# Side-chain replacements in a minibinder for a Dabb family protein

The target was a Dabb family protein from an Acidimicrobiia bacterium.

Target sequence: MIRHCVLFKWNDEVDDAKRAAFLEGLAELLETHEAVRSYAHGADAAINAGNHDYAVTVDFDDEAGFVSYRDDAGHQAFIASRVRPILAERAAVQFEY

Starting binder sequence: SLEEELRGKSDEEKYALAFKLLLSPGGLDSEEGMRRFVGILAAVEGQGPDEALADLERDPDAFFDKFFDADEFDPEIRRRARDAAARFLAARAQ

All structures and outcomes here were computational predictions, untested by experiment.

## E12D and R80F

E12D shortened binder Glu12, which lay against target Ala77, hydrogen-bonded to Ser81 and paired with Arg82. R80F removed a salt bridge to target Asp71. Against the parent (the best design so far, here the starting binder), the mutant likely lost heavily on binding. No reliable pose emerged, perhaps because two charge pairs were disturbed at once.

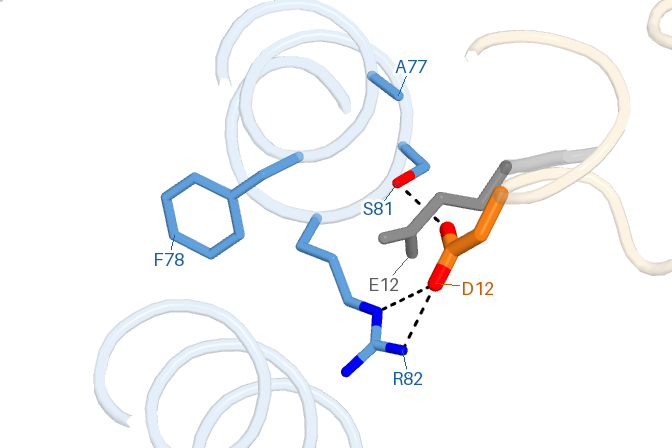
E12D near target Ala77, Ser81 and Arg82, with the old side chain gray, the new one orange and target residues blue. Here and below, any dashes link polar atoms that lie close in one sampled model; the text follows the consensus of the predictions, so the two can differ.

## E12D, Y15D and F67Y

E12D was combined with replacements of binder Tyr15, which covered target Ala77 and Ala80, and Phe67, which grazed target Arg84. In the model, the binder appeared far worse at binding. Its position was uncertain, but a carboxylate would be a poor cover for two methyl groups.

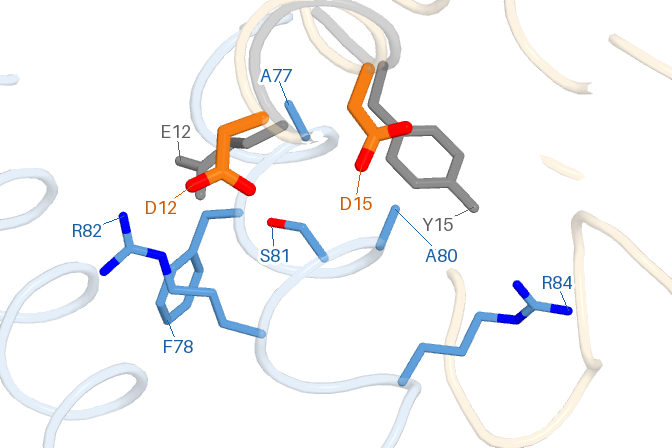
E12D and Y15D overlaid on the parent's pose, near target Ala77, Ala80 and Arg82.

## Y15F, K20Y and E76K

Binder Tyr15 lost its hydroxyl, Lys20 (just reaching target Ala73) became aromatic, and Glu76 (against target Arg70) reversed charge. With these replacements, predicted affinity fell sharply. No dependable complex was obtained, though repulsion between the new lysine and target Arg70 may have contributed.

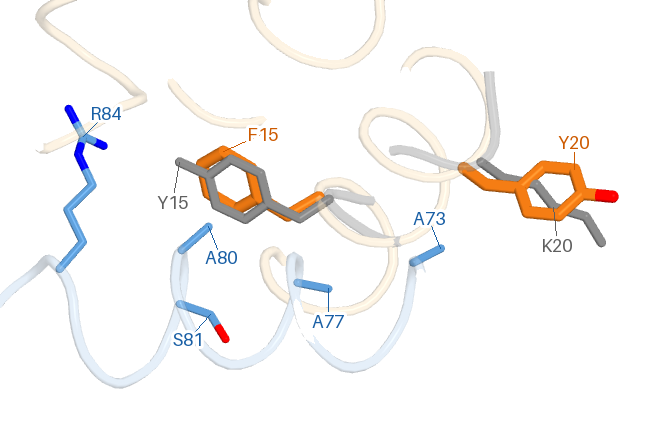
Y15F and K20Y overlaid on the parent's pose, near target Ala73, Ala77 and Ala80.

## E12Q, E72Q, F73A and E76K

This mutant neutralized binder Glu12 and Glu72, partners of target Arg82 and Arg84, and repeated E76K. It also truncated binder Phe73, which contacted target Ile79, Ala80 and Arg84. The result was a predicted decline in binding. Binder Gln12 hydrogen-bonded to target Arg82, but Gln72 and Ala73 made only glancing contacts, and Lys76 approached target Arg70. Losing acids opposite arginines, along with a hydrophobic ring, plausibly explained the decline.

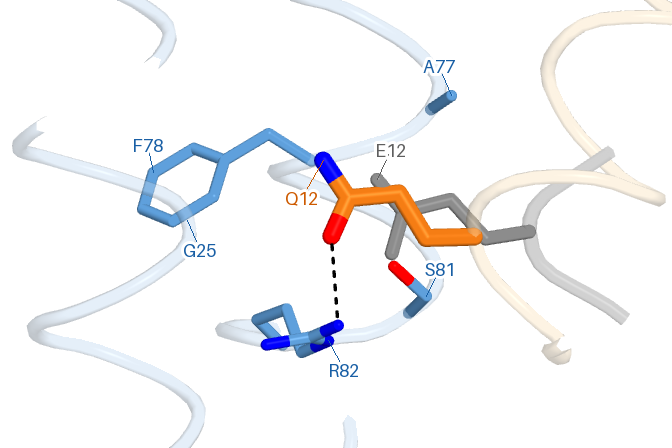
E12Q beside target Ala77, Ser81 and Arg82.

## D71N, E72K, F73Q and R80Y

Binder Asp71 had brushed target Leu87 and Arg90, Glu72 and Phe73 had met target Arg84, and Arg80 had paired with target Asp71. Their combined replacement likely lost to the parent on binding by a wide margin. The pose was unresolved, although a more positive loop would be expected to suit the target's arginines poorly.

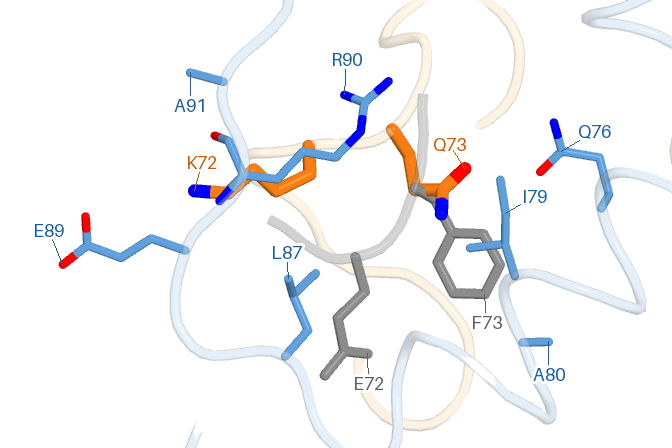
E72K and F73Q overlaid on the parent's pose, near target Ile79, Leu87 and Arg90.

## F19L, D74Y and I77L

Binder Phe19 spanned target Ala73, Gln76 and Ala77, while binder Asp74 and Ile77 touched target Arg70 and Gln76, respectively. The replacements appeared to leave the modelled binder much worse at binding. Without a trustworthy pose, the smaller side chain at binder position 19 was only one possible cause.

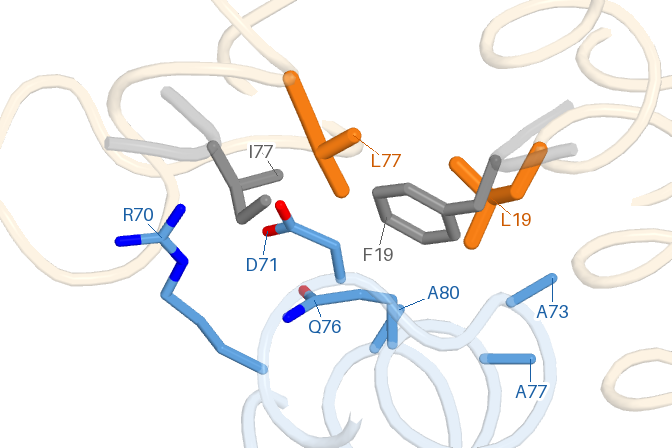
F19L and I77L near target Ala73, Gln76 and Ala77.

## K66E, A70S and F73M

Binder Lys66 made a backbone hydrogen bond with target Arg84, Ala70 had no stable contact, and Phe73 rested against target Ile79, Ala80 and Arg84. With the three replacements, predicted affinity rose, and this mutant became the parent.

The pose shifted. Binder Glu66 kept the backbone bond, Ser70 stayed free, and Met73 moved to target Gln76. Binder Glu72 now met target Ile79, paired with Arg90 and formed a backbone hydrogen bond with Gln76, while binder Leu23 gained target Ala73. Binder Arg80 left both its partner, target Asp71, and the like-charged Arg70. Flexible methionine may have let the loop settle better, but no replacement was tested alone.

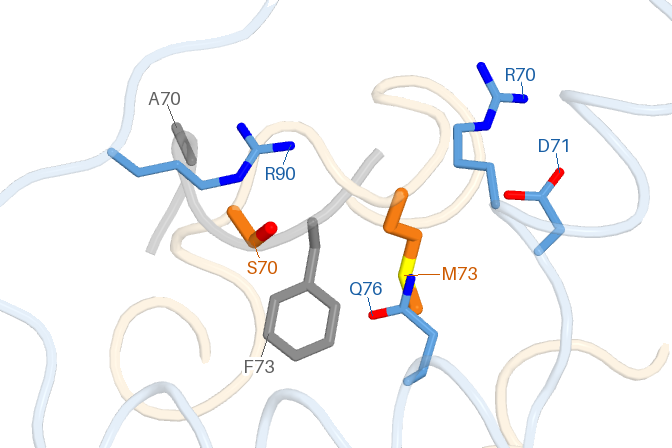
F73M and A70S, with the old binder overlaid on the new pose, near target Gln76 and Arg90.

## E66N and M73E

Binder Glu66 held the backbone bond to target Arg84, and Met73 leaned on target Gln76. Introducing asparagine and glutamate gave a decline in computed binding. Binder Asn66 kept the bond, and Glu73 reached target Ile79 and Arg90, but binder Glu72 lost both, as well as its bond to Gln76. The new acid seemed to displace its neighbor, so its salt bridge added little.

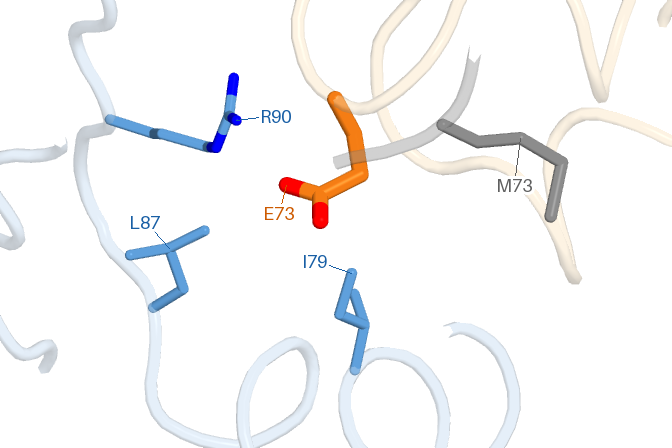
M73E, with the old binder overlaid on the new pose, near target Ile79 and Arg90.

## A16V, F19W, E66D and F67T

Binder Ala16 skimmed target Ala73 and Ala77, Phe19 covered these plus Gln76 and Ala80, and Glu66 and Phe67 adjoined target Arg84. Against the parent, the mutant likely lost badly on binding. Binder Trp19 hydrogen-bonded to the backbone of target Gln76 but relinquished Ala80, and Val16 made only light contact. Binder Thr67 gained a backbone bond with target Arg84, whereas Asp65 and Asp66 lost theirs. The larger indole may have fitted the alanine surface less well.

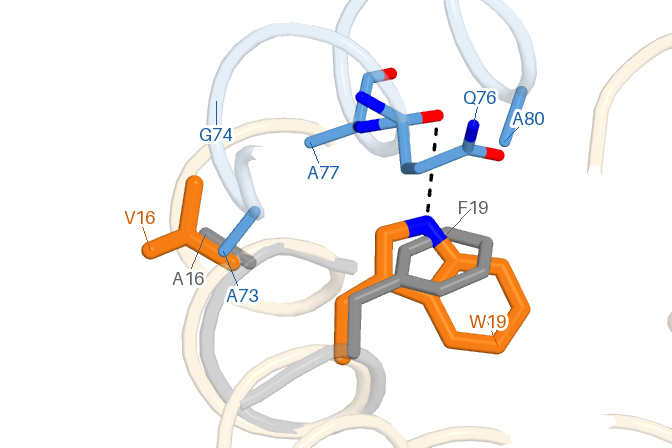
F19W and A16V near target Ala73, Gln76, Ala77 and Ala80.

## F19Y, R35D and E72G

Binder Phe19 gained a hydroxyl, the noncontacting Arg35 reversed charge, and Glu72 lost the side chain that met target Ile79 and Arg90. In the model, binding appeared far weaker. Binder Tyr19 no longer covered target Ala80, and Gly72 retained only faint contacts. The missing salt bridge and a more flexible loop were plausible causes.

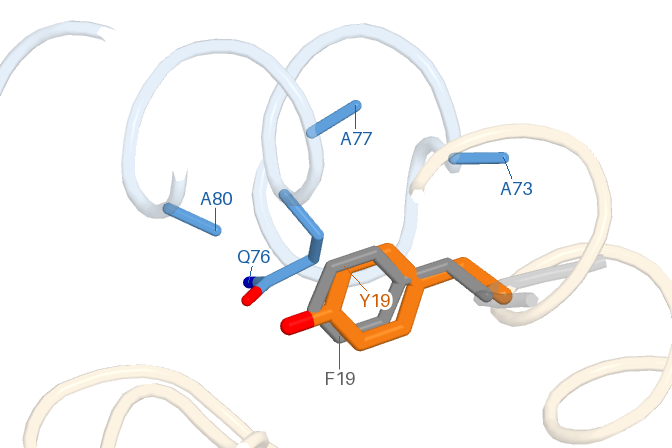
F19Y near target Ala73, Gln76, Ala77 and Ala80.

## E12D, Y15F, F67M and E72P

These replacements altered binder Glu12 and Glu72, partners of target Arg82 and Arg90, together with Tyr15 (over target Ala77, Ala80 and Ser81) and Phe67 (near target Arg84). Predicted affinity dropped steeply, and no credible pose remained. Proline, lacking both a charge and a backbone NH, probably could not stand in for glutamate.

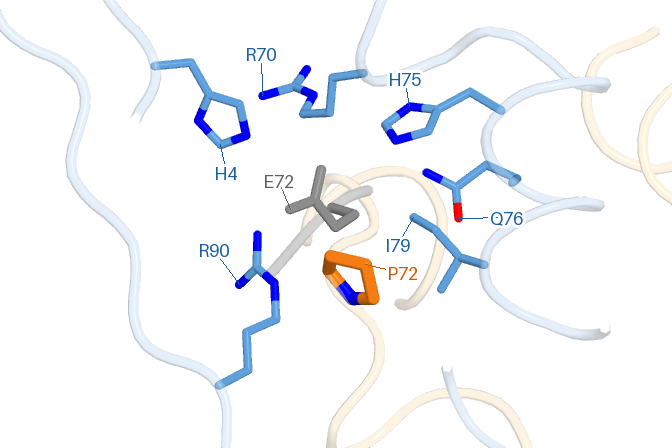
E72P overlaid on the parent's pose, near target Gln76, Ile79 and Arg90.

## E12D and I77R

Binder Glu12, against target Ala77, Ser81 and Arg82, was again shortened, and Ile77, which grazed target Asp71, became arginine. Together they brought a large decline in predicted binding. Binder Asp12 kept both polar bonds but lost its packing, and Arg77 paired with target Asp71. Binder Phe19 lost target Ala80, and binder Asp65 lost target Arg84. Charge pairing apparently could not compensate for a looser fit.

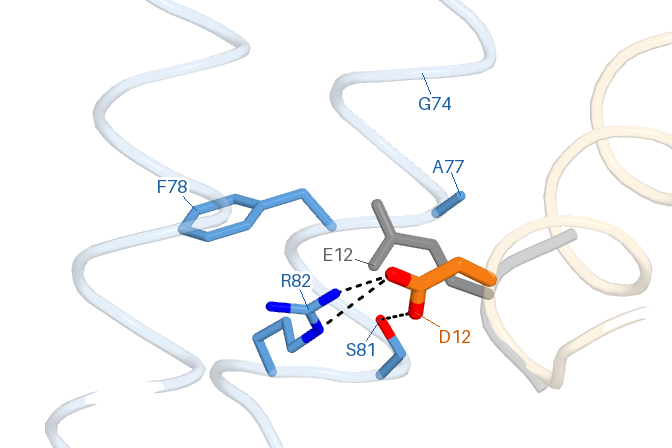
E12D beside target Ala77, Ser81 and Arg82.

## E12L and L23A

This mutant removed the charge of binder Glu12, opposite target Arg82, and trimmed Leu23, which touched target Asp71 and Ala73. It likely lost heavily to the parent on binding. Binder Leu12 merely rested against target Arg82, Ala23 made no lasting contact, and binder Asp74 lost its salt bridge to target Arg70. Both ends of the helix's contact strip had probably loosened.

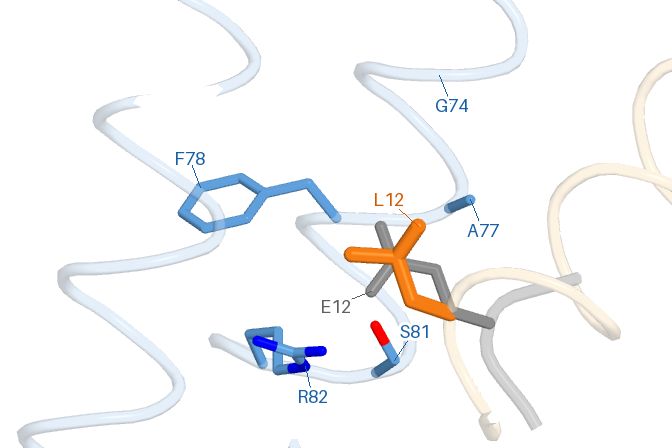
E12L beside target Ala77, Ser81 and Arg82.

## A16V, P49L, E66R and I77V

Binder Ala16 and Ile77 lightly touched target Ala77 and Asp71, respectively, Glu66 bonded with target Arg84, and Pro49 made no stable contact. In the model, the replacements appeared to improve binding, and all four were carried forward.

Binder Val16 now sat firmly against target Ala77, Arg66 only grazed target Arg84, and Leu49 and Val77 made no steady contact. Binder Leu23 lost target Asp71, and binder Asp74 lost target Arg70. Valine may have filled a small gap, although A16V had not done so alongside F19W, and its contribution was not isolated.

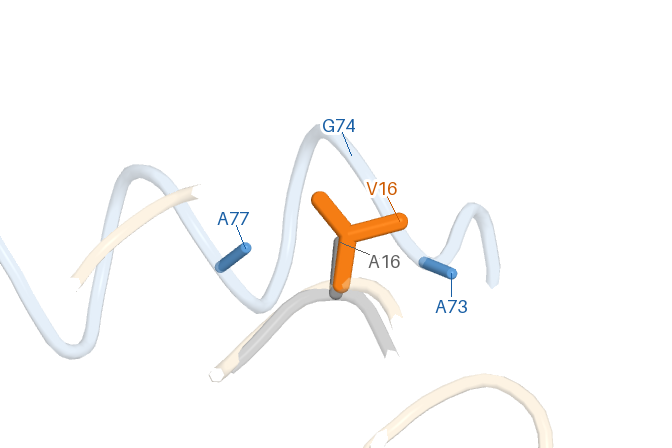
A16V near target Ala73, Gly74 and Ala77.

## D65E, E72A and D74Q

Binder Asp65, Glu72 and Asp74 made backbone hydrogen bonds with target Arg84, Gln76 and Asp71, respectively. With all three replaced, expected affinity fell greatly. Those bonds disappeared, as did the salt bridge to target Arg90 and binder Met73's contact with target Gln76. Binder Gln74 reached target Arg70, but the loop seemed to have lost its anchorage.

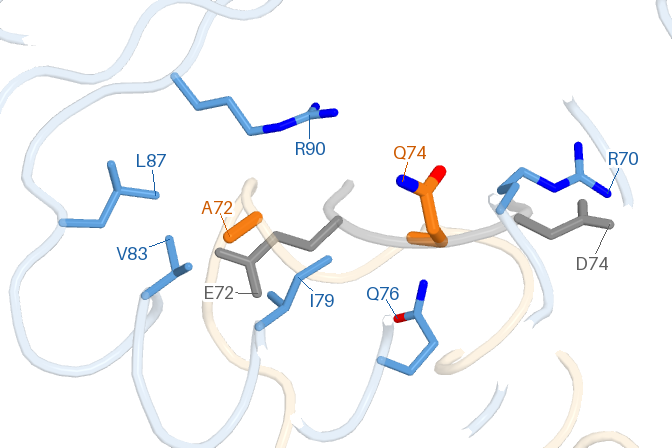
E72A and D74Q, with the old binder overlaid on the new pose, near target Arg70, Ile79 and Arg90.

## L23R and A81R

Arginines replaced binder Leu23, which lay against target Ala73, and Ala81, which had no regular partner. A large decline in computed binding followed. Binder Arg23 touched target Asp71 without forming a salt bridge, and Arg81 stayed unengaged. Binder Phe19, Met73 and Asp74 each lost a contact, suggesting that the long, charged side chain at 23 unsettled the fit.

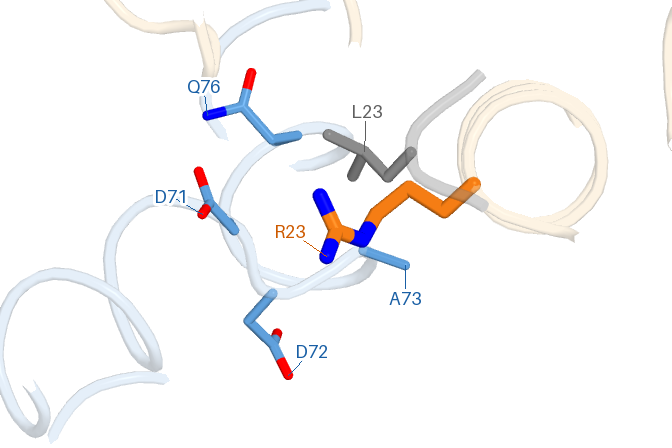
L23R near target Asp71, Ala73 and Gln76.

## V16A, F68L, E72G and D74E

Binder Val16 contacted target Ala77, Phe68 brushed target Arg84, Glu72 paired with target Arg90, and Asp74 bonded with target Asp71. Against the parent, their replacement likely lost by a wide margin on binding. Binder Ala16 and Leu68 drew back, and Glu74 moved to target Arg70. Binder Gly72 kept the backbone bond with target Gln76 but not the packing or salt bridge, hinting that the glutamate side chain itself mattered.

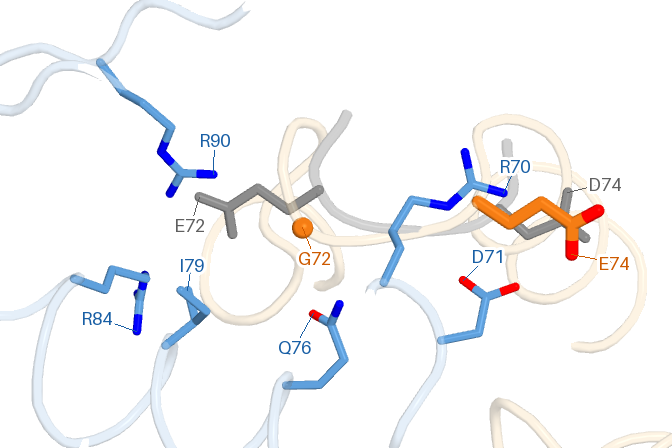
E72G and D74E near target Arg70, Gln76 and Arg90.

## A86E and L89F

Binder Ala86 and Leu89 lay in the C-terminal helix, without steady target contacts. Their replacement appeared to leave the modelled binder better at binding, and the mutant became the parent. Neither new side chain engaged the target, so contacts did not explain the gain.

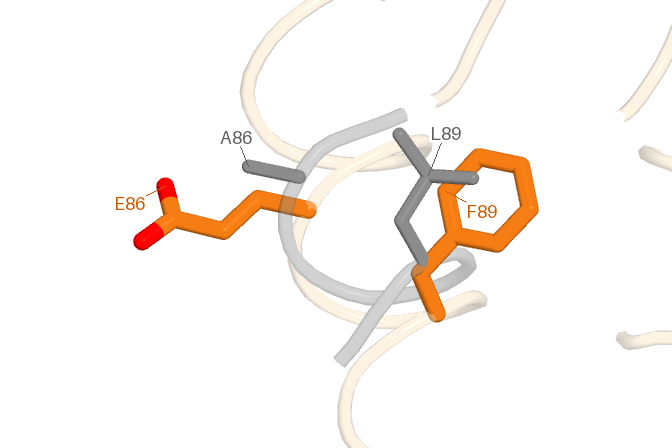
A86E and L89F, with no target residue close enough to draw.

## E12H, L23N and E72Y

Binder Glu12 and Glu72 paired with target Arg82 and Arg90, and Leu23 covered target Ala73. With these replaced, predicted affinity fell markedly. Binder His12 hydrogen-bonded to target Ser81, Asn23 to target Asp71 and Gln76, and Tyr72 to target His75. Although binder Asp74 gained a salt bridge to target Arg70, those to Arg82, Arg84 and Arg90 vanished. The new bonds apparently could not offset these losses.

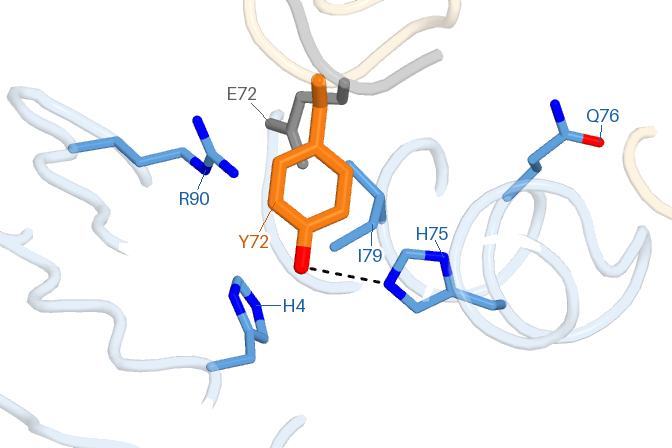
E72Y near target His75, Ile79 and Arg90.

## The resulting design

The best design was the A86E and L89F mutant, which also carried A16V, P49L, K66R, A70S, F73M and I77V relative to the start. It was predicted to bind far better than the starting binder, with a confidently modelled interface.

Final binder sequence: SLEEELRGKSDEEKYVLAFKLLLSPGGLDSEEGMRRFVGILAAVEGQGLDEALADLERDPDAFFDRFFDSDEMDPEVRRRARDAAERFFAARAQ

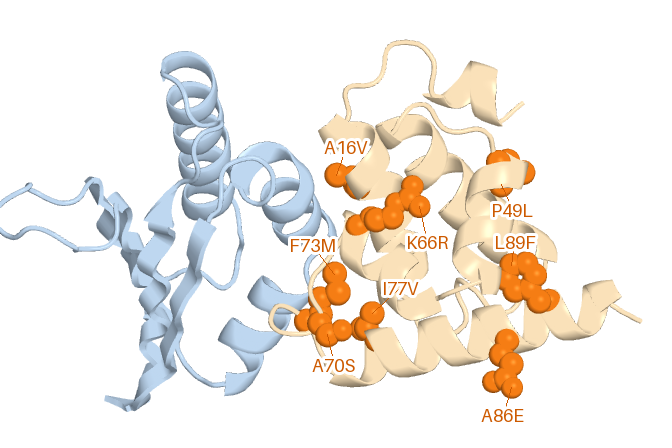
The final complex, with the target pale blue, the binder pale orange and side chains differing from the start as orange spheres.

## What the target wanted from a binder

The predictions favored a hydrophobic helical face over target Ala73, Ala77 and Ala80, supplied by binder Tyr15, Val16, Phe19 and Leu23. Around it they favored acids opposite arginines: binder Glu12 with target Arg82, Glu72 with target Arg90, and Asp69 with target Arg84. Binder Met73 provided a flexible, nonpolar contact with target Gln76. Binder positions 65, 66 and 74 contributed backbone hydrogen bonds, and 66 tolerated either charge.

The predictions argued against shortening or neutralizing binder Glu12 and Glu72, altering the rings at 15 and 19, placing small or polar residues at 23, and adding a competing acid at 73. Extra polar bonds were generally a poor trade for existing packing. Because every mutant combined replacements, these preferences remained inferences.